# Minibinder design against a BolA-like protein

The starting design is a 92-residue minibinder directed at a BolA-like family protein from Candidatus Endolissoclinum faulkneri. Nothing here is assayed: all structures and effects on binding are a model's predictions.

Target sequence: MTIAETIQIKLQKAFAPSMMEITDESDMHIGHAGKRSESETHFRIIIVSPIFDKLSRVQRYRMVHNVIANELENAVHAVSMMLCSPNEFWKKN

Starting design: QPARNITAYEEDGELRIRAVVRDAEIMYYAIALADLADVDELKIDRDAPLGLEVFLSEDDLARLRRRAPGISLADVAARVEARAQAYIREDQ

This is the structural model for those sequences.
């Protein structure tokens, strides 16, 4: 099972998102100092979940980090996260 | 006050903030940077050559500079550190 698939399963179970996107951006990012990135090293994660309603950004990040701590600490080099409630997401989009 | 634990620099159009902090604390710096730049995405690099970094894309840095013309990298670092430390205290 890929790192992306593992992250997707864990986040789906924890947050039951109304929308979720997990993108491997390793090829789009050469990395700091111009080095070539390996696959599954740079992820962009978007989660839209009602669980985030009325939670601070700190609270949302802590919840996500706790769910995928192993992947973030052992496999993922760089991550971009957007964590929204449905109202926040649809109001902007 | 000047930043003590972080250094801001620009590389390839991105703003990078190298942080000499614990892994558990890096998120507060990412949130503080996103707040300063008025963006929704938190960007963290755990394996940058010199350690933990938080960063803004080229487009987001350009947008920050349009809103705050003349802002220095030292000012960015100081504001990010102050905000991150405030978040850390609030989360205690």
């Amino acid at each position: 099972m890929t790192i992306a698939e593992t992250i997707q399963i864990k986040l789906q179970k924890a947050f039951a998102p109304s929308m979720m996107e997990i993108t491997d951006e390793s090829d789009m990012h050469i990395g700091h100092a111009g080095k070539r990135s390996e696959s599954e090293t740079h992820f962009r994660i978007i989660i839209v979940s009602p669980i985030f309603d009325k939670l601070s950004r700190v609270q949302r990040y802590r919840m996500v980090h706790n769910v995928i701590a192993n992947e973030l600490e052992n496999a993922v080099h760089a991550v971009s996260m957007m964590l929204c409630s449905p109202n926040e997401f649809w109001k902007k989009n | 006050q000047p930043a003590r634990n972080i250094t801001a620099y620009e590389e390839d159009g991105e703003l990078r903030i190298r942080a000499v902090v614990r892994d558990a604390e890096i998120m507060y710096y990412a949130i503080a940077l996103a707040d300063l730049a008025d963006v929704d995405e938190l960007k963290i690099d755990r394996d940058a050559p010199l350690g933990l970094e938080v960063f803004l894309s080229e487009d987001d840095l350009a947008r920050l500079r349009r809103r705050a013309p003349g802002i220095s990298l030292a000012d960015v670092a100081a504001r990010v550190e102050a905000r991150a430390q405030a978040y850390i205290r609030e989360d205690q």

The binder's third strand pairs with a target strand, with Leu42 and Ile44 forming backbone hydrogen bonds to target Met81 and Val79. Its first helix lays Met27, Tyr28 and Ile31 against the target helix bearing Arg57, Val58 and Tyr61. Binder Asp35, Asp40, Glu41 and Asp91 form salt bridges with target Arg57, Lys92, Arg44 and Arg62, respectively.

Each candidate adds mutations to the baseline, the best binder so far.

## 1. E11Y and A48N

Glu11, on the binder's first strand, and Ala48, in a loop, have no lasting contact with the target. Relative to the baseline, this candidate is predicted to bind about the same. Tyr11 stays unengaged and Asn48 only grazes target His32, so neither seems to add useful surface.

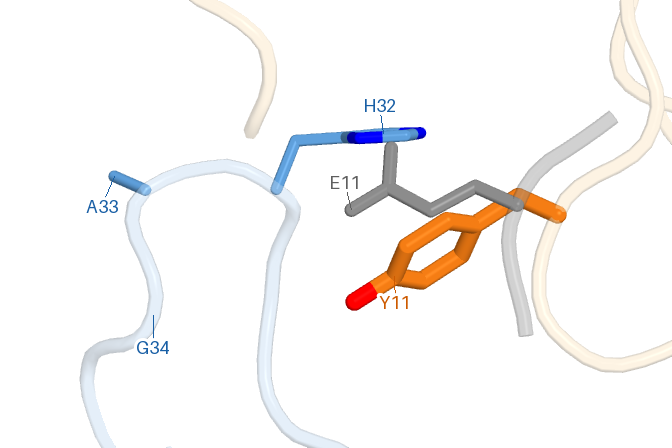
E11Y near target His32, Ala33 and Gly34, with the old side chain gray, the new one orange and target residues blue. These views use one predicted model apiece and draw its polar contacts as dashes; some don't hold up in repeat predictions, and the text doesn't count them.

## 2. R16H, R46V and F55T

Binder Arg46, in the loop after the pairing strand, shares a backbone hydrogen bond with target His77, while Arg16 and Phe55 sit on strands clear of the target. Introduced together, the mutations impair predicted binding.

Val46 keeps the bond and leans on His77, and His16 and Thr55 stay clear. Binder Glu41 loses its packing against target Arg44 and Met82, but the contacts do not reveal which mutation is responsible.

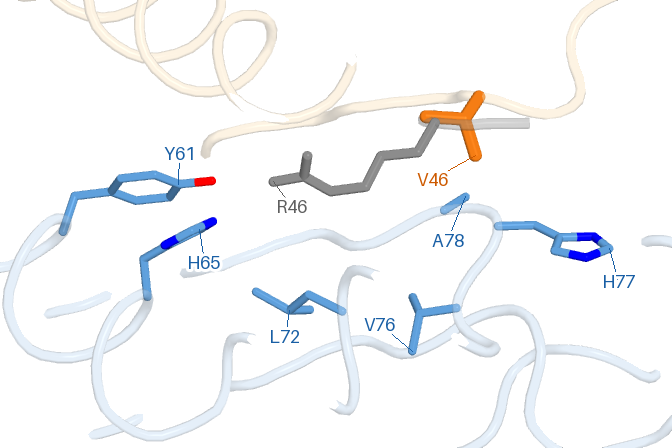
R46V with target Tyr61, His65, Leu72, Val76, His77 and Ala78.

## 3. I31M

Ile31, on the binder's first helix, rests against target Arg57 and Val58. Introducing methionine lowers the predicted affinity.

Met31 touches Val58 and Tyr61 instead, while binder Tyr28 loses Val58 and Ile44 loses Tyr61. The longer side chain may crowd its neighbours where the helices meet.

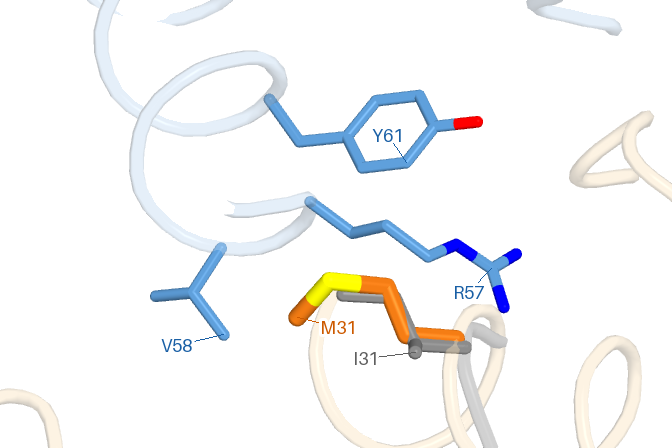
I31M with target Arg57, Val58 and Tyr61.

## 4. E11D, E41A and L42F

Binder Glu41 forms a salt bridge with target Arg44, hydrogen-bonds to Ser80 and touches Met82. Leu42 pairs with target Met81 and lies against Tyr61, while Glu11 is unengaged. For this binder, the combination is predicted to hinder binding severely.

No reliable bound arrangement emerges. Alanine cannot keep the polar contacts, and phenylalanine may be too bulky beside Tyr61, but these effects cannot be separated.

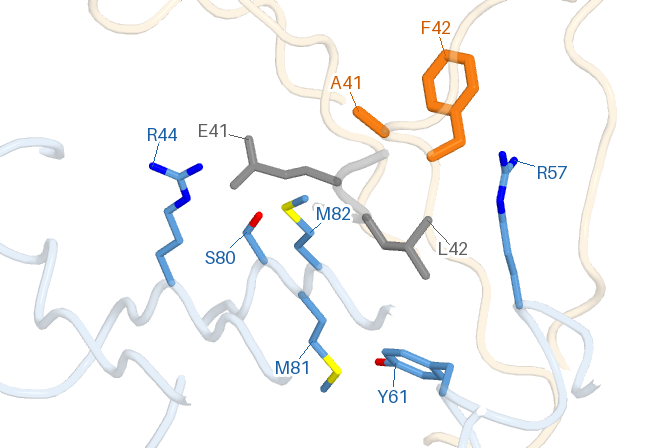
E41A and L42F with target Arg44, Arg57, Tyr61, Ser80, Met81 and Met82.

## 5. E11Q

This mutation removes the charge of Glu11, which lies outside the interface. The variant's predicted binding roughly parallels the baseline. Gln11 also stays off the target, suggesting that charge here matters little.

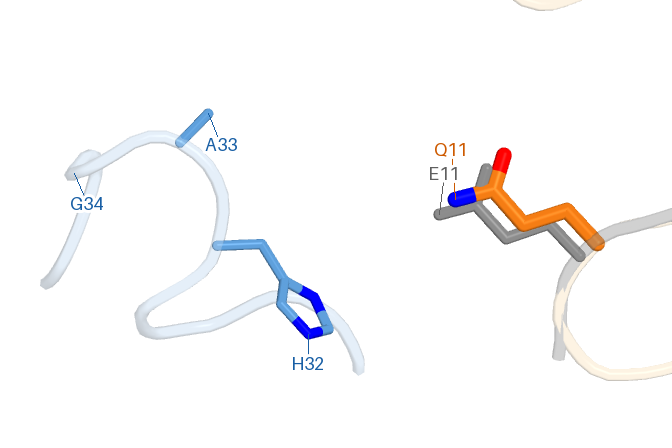
E11Q near target His32, Ala33 and Gly34.

## 6. E11Q, A48S and E53H

None of binder Glu11, Ala48 or Glu53, on the fourth strand, consistently reaches the target. The predicted effect on binding is about neutral. The replacements make no lasting contacts either, which probably explains the tolerance.

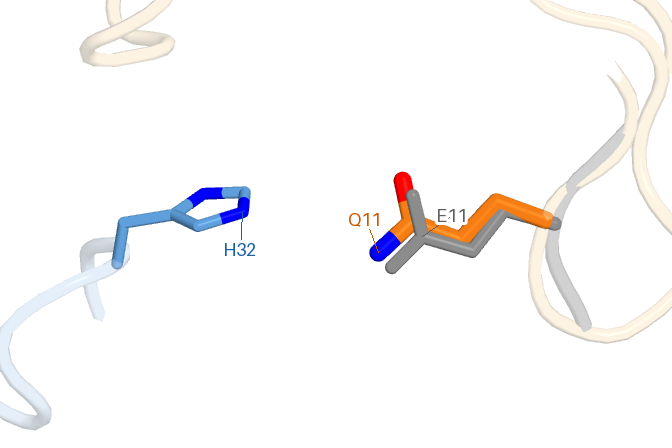
E11Q near target His32, with the old binder superimposed on the new pose.

## 7. K43D and R46E

Lys43, on the pairing strand, touches and hydrogen-bonds to target Ser80, and Arg46 bonds through its backbone to target His77. Relative to the baseline, this double charge reversal is predicted to bind far worse.

The binder cannot be placed with confidence. Adding acids to a stretch already holding Asp40, Glu41, Asp45 and Asp47 may build up repulsion, though neither mutation is isolated.

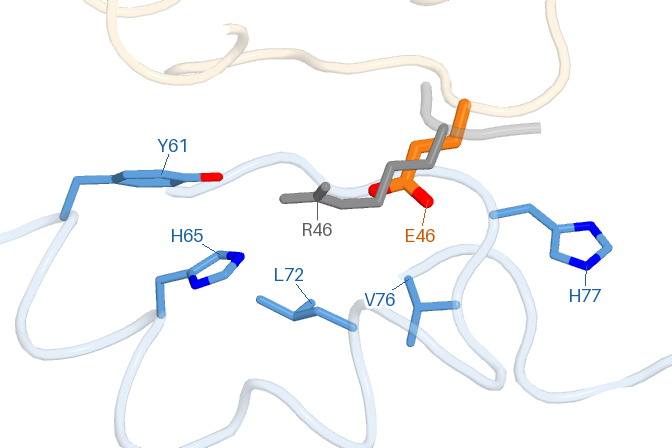
R46E with target Tyr61, His65, Leu72, Val76 and His77.

## 8. I31V

Valine trims one carbon from Ile31, which lies against target Arg57 and Val58. Introduced into this binder, I31V improves predicted binding and enters the baseline.

Val31 keeps both partners and adds Tyr61. Binder Met27 now reaches target His65, Asp23 touches Glu73 and Asp38 forms a salt bridge with Arg57, although binder Ile44 leaves Tyr61. Taken with the methionine result, this suggests that a compact side chain lets the helices fit together better.

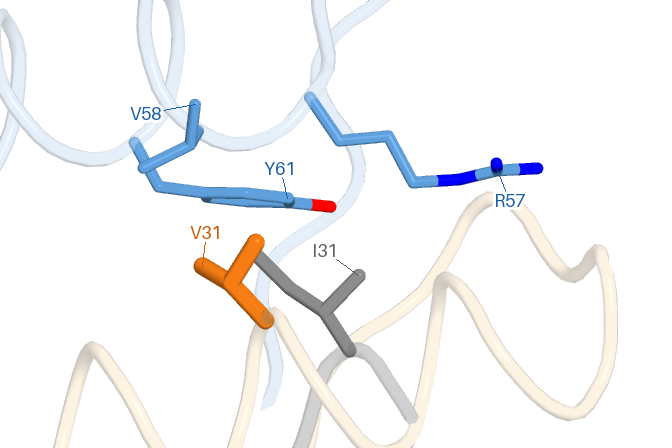
I31V with target Arg57, Val58 and Tyr61.

## 9. K43H and F55Y

In the new baseline, Lys43 touches target Ser80 without a hydrogen bond, and Phe55, on the fourth strand, is clear of the target. Introducing the pair raises predicted affinity, and both are carried forward.

His43 lies against Ser80 and hydrogen-bonds to it, while binder Glu41 gives up its own bond to that serine. Tyr55 just brushes Ser80. The less flexible histidine may make a steadier partner than lysine, but either mutation could contribute.

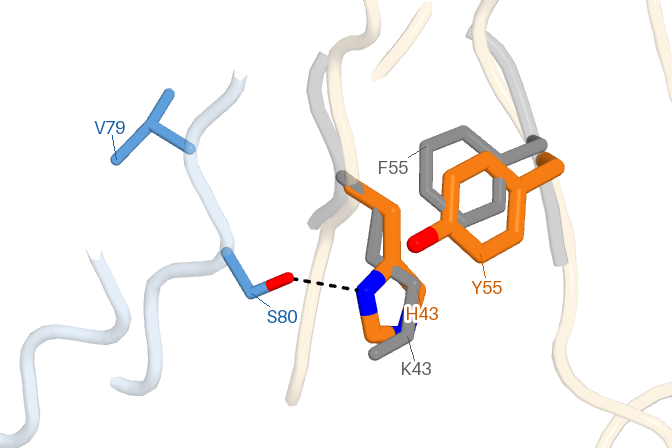
K43H and F55Y with target Val79 and Ser80.

## 10. D35E and L42I

Asp35, on the first helix, forms a salt bridge with target Arg57, and Leu42 sits against target Tyr61 and Met81. For this binder, the pair is predicted to be roughly binding-neutral.

Ile42 preserves leucine's contacts and strand pairing. Glu35 touches Arg57 without a salt bridge, and binder Asp38 loses its bridge too. A new hydrogen bond from binder Tyr28 to target Arg62 may compensate.

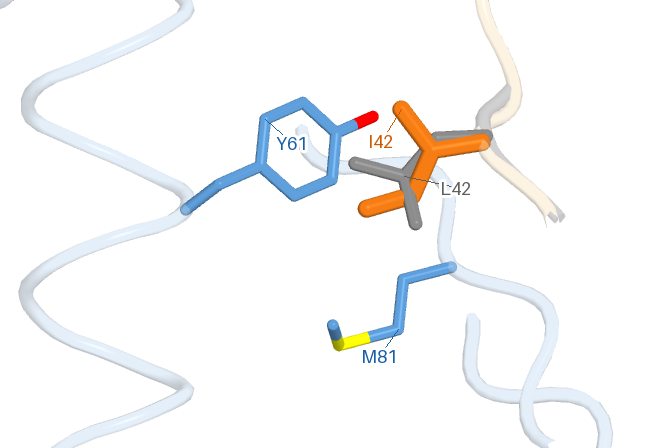
L42I with target Tyr61 and Met81.

## 11. R63A

Arg63 is on the binder's second helix, away from the target. The R63A variant is expected to bind much like the baseline. Alanine suits a helix and leaves the contacts unchanged, so the arginine appears dispensable.

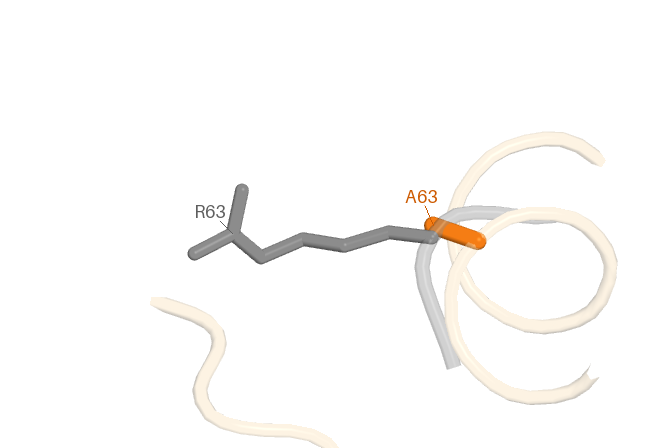
R63A, with no target residue near enough to draw.

## 12. D23L, M27V and L42I

On the first helix, Asp23 sits near the like-charged target Glu73, and Met27 touches target Tyr61, Arg62 and His65. Leu42 contacts target Tyr61 and Met81. The predicted effect on binding is positive, and all three mutations join the baseline.

Leu23 rests against Glu73 without the charge repulsion, while Val27 and Ile42 keep their predecessors' partners. Binder Tyr28 gains packing with target Arg62, and Arg46 touches target Leu72 and hydrogen-bonds to the Asn74 backbone, though Asp38 loses its bridge to Arg57. Relief of repulsion and a more compact helix face are plausible causes, but no mutation is tested alone.

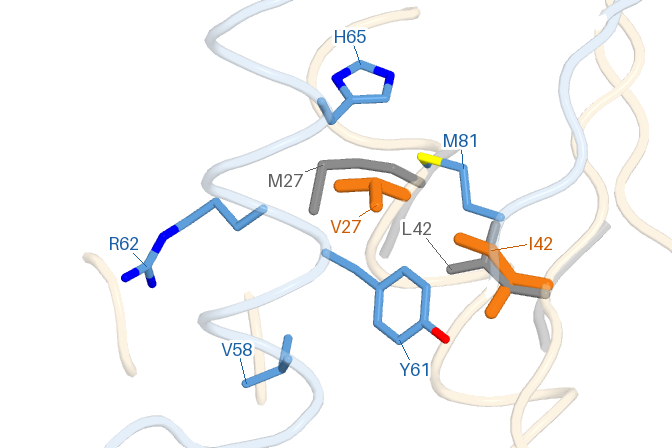
L42I and M27V with target Val58, Tyr61, Arg62, His65 and Met81.

## 13. Q1S, I44M and A68H

Binder Ile44 pairs with and lies against target Val79, while loop residues Gln1 and Ala68 are unengaged. Relative to the baseline, predicted binding is about the same.

Met44 keeps the Val79 contacts and extends to target His65, while binder Arg46 slips off Leu72. Ser1 and His68 stay clear. The preserved strand pairing may matter more than side-chain shape here.

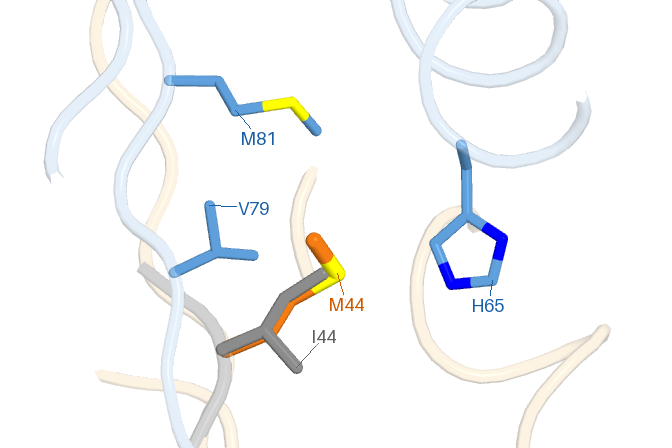
I44M with target His65, Val79 and Met81.

## 14. D35Q, R46L and D91Q

Binder Asp35 and Asp91, on the third helix, form salt bridges with target Arg57 and Arg62. Arg46 hydrogen-bonds to the backbone of target Leu72, Asn74, Val76 and His77. Introduced together, the mutations have little effect on predicted binding.

Gln35 still touches Arg57, and Gln91 hydrogen-bonds to Arg62. Leu46 keeps the backbone bond to His77 and nestles against Leu72, Val76 and His77, and binder Asp47 gains a backbone bond to His77. These contacts may offset the lost charged interactions.

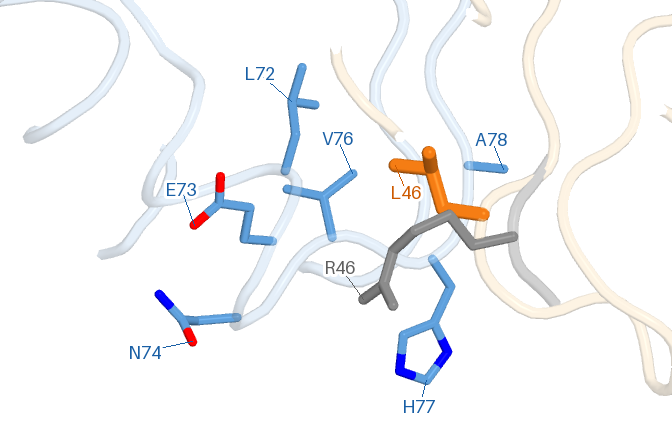
R46L with target Leu72, Glu73, Asn74, Val76, His77 and Ala78.

## 15. D35H, E41N and I42V

Binder Asp35 and Glu41 form salt bridges with target Arg57 and Arg44, and Ile42 touches target Tyr61 and Met81. Introducing these mutations lowers predicted affinity.

His35 and Asn41 make only glancing contacts. Val42 keeps Tyr61 and the strand pairing, but its side chain falls short of Met81. Losing the bridges and packing together, with little in exchange, probably accounts for the decline.

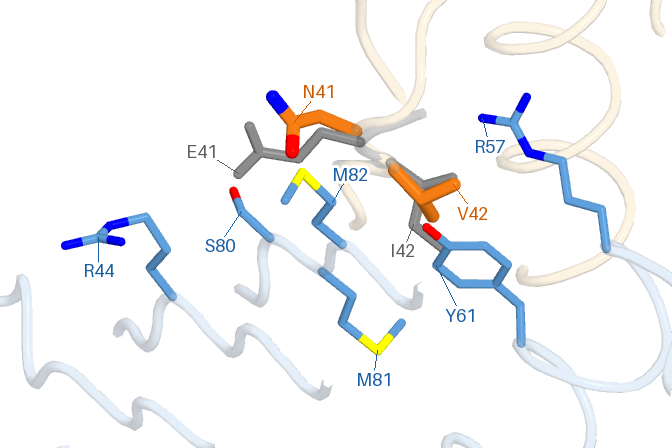
I42V and E41N with target Arg44, Arg57, Tyr61, Ser80, Met81 and Met82.

## 16. V31F and H43T

Binder Val31 fits against target Val58 and Tyr61, and His43 hydrogen-bonds to target Ser80. For this binder, the pair is predicted to hinder binding greatly.

Phe31 keeps the same partners, but Thr43 only skims Val79 and Ser80. Binder Tyr28, Glu41 and Ile42 lose packing against target Arg62, Met82 and Met81, respectively. The ring may wedge the surfaces apart, in line with the earlier size trend at position 31, although H43T may share the cost.

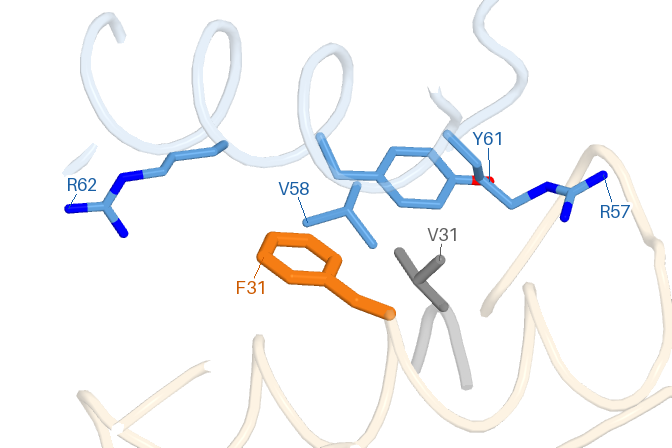
V31F with target Arg57, Val58, Tyr61 and Arg62.

## 17. E41K and I42V

Binder Glu41 touches target Ser80 and Met82 and forms a salt bridge with Arg44, while Ile42 contacts target Tyr61 and Met81. The variant's predicted binding roughly parallels the baseline.

Lys41 retains only Met82, Val42 again loses side-chain contact with Met81, and binder Pro49 picks up target His32. The Arg44 bridge therefore seems expendable, and I42V alone is unlikely to explain the decline in candidate 15.

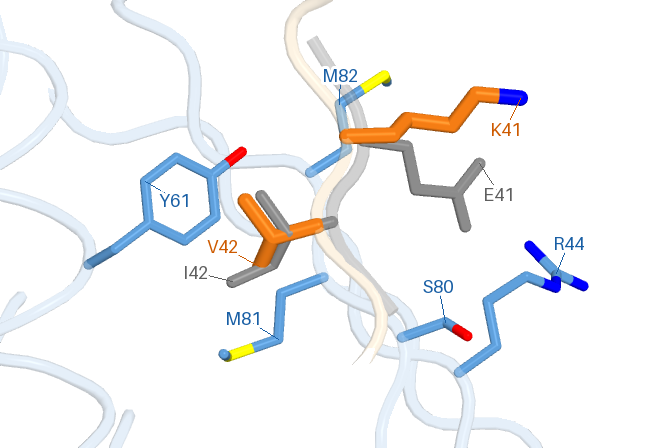
I42V and E41K with target Arg44, Tyr61, Ser80, Met81 and Met82.

## The resulting design

The best design is candidate 12, carrying D23L, M27V, I31V, L42I, K43H and F55Y. It is predicted to bind far better than the start, with a confidently modelled interface.

Final sequence: QPARNITAYEEDGELRIRAVVRLAEIVYYAVALADLADVDEIHIDRDAPLGLEVYLSEDDLARLRRRAPGISLADVAARVEARAQAYIREDQ

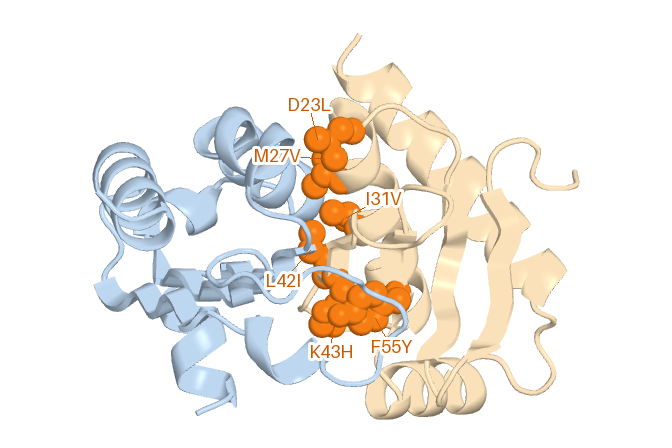
The final complex, with the target pale blue, the binder pale orange and side chains that differ from the start as orange spheres.

## What this target wants from a binder

The predictions favor a binder strand paired with target Val79 and Met81, beside a compact hydrophobic helix face covering Val58 and Tyr61. The clearest preference is at binder position 31, where valine beats isoleucine and methionine does worse. Leucine at 23, facing target Glu73, and valine at 27 are favored as part of a group.

Along the strand, the predictions favor an aliphatic residue at 42, a hydrophobic one at 44 and a hydrogen-bonding partner for target Ser80 at 43, with histidine improving the design alongside Tyr55. Position 46 maintains a backbone bond to target His77 with either arginine or leucine.

Binder acids at 35, 40, 41 and 91 complement the target's basic residues, although those at 35, 41 and 91 can each be replaced in some combinations. The predictions argue against combinations that put an aromatic ring at 31 or 42, or acids at both 43 and 46, and they show no gain from the changes tried at outlying positions such as 11 and 63.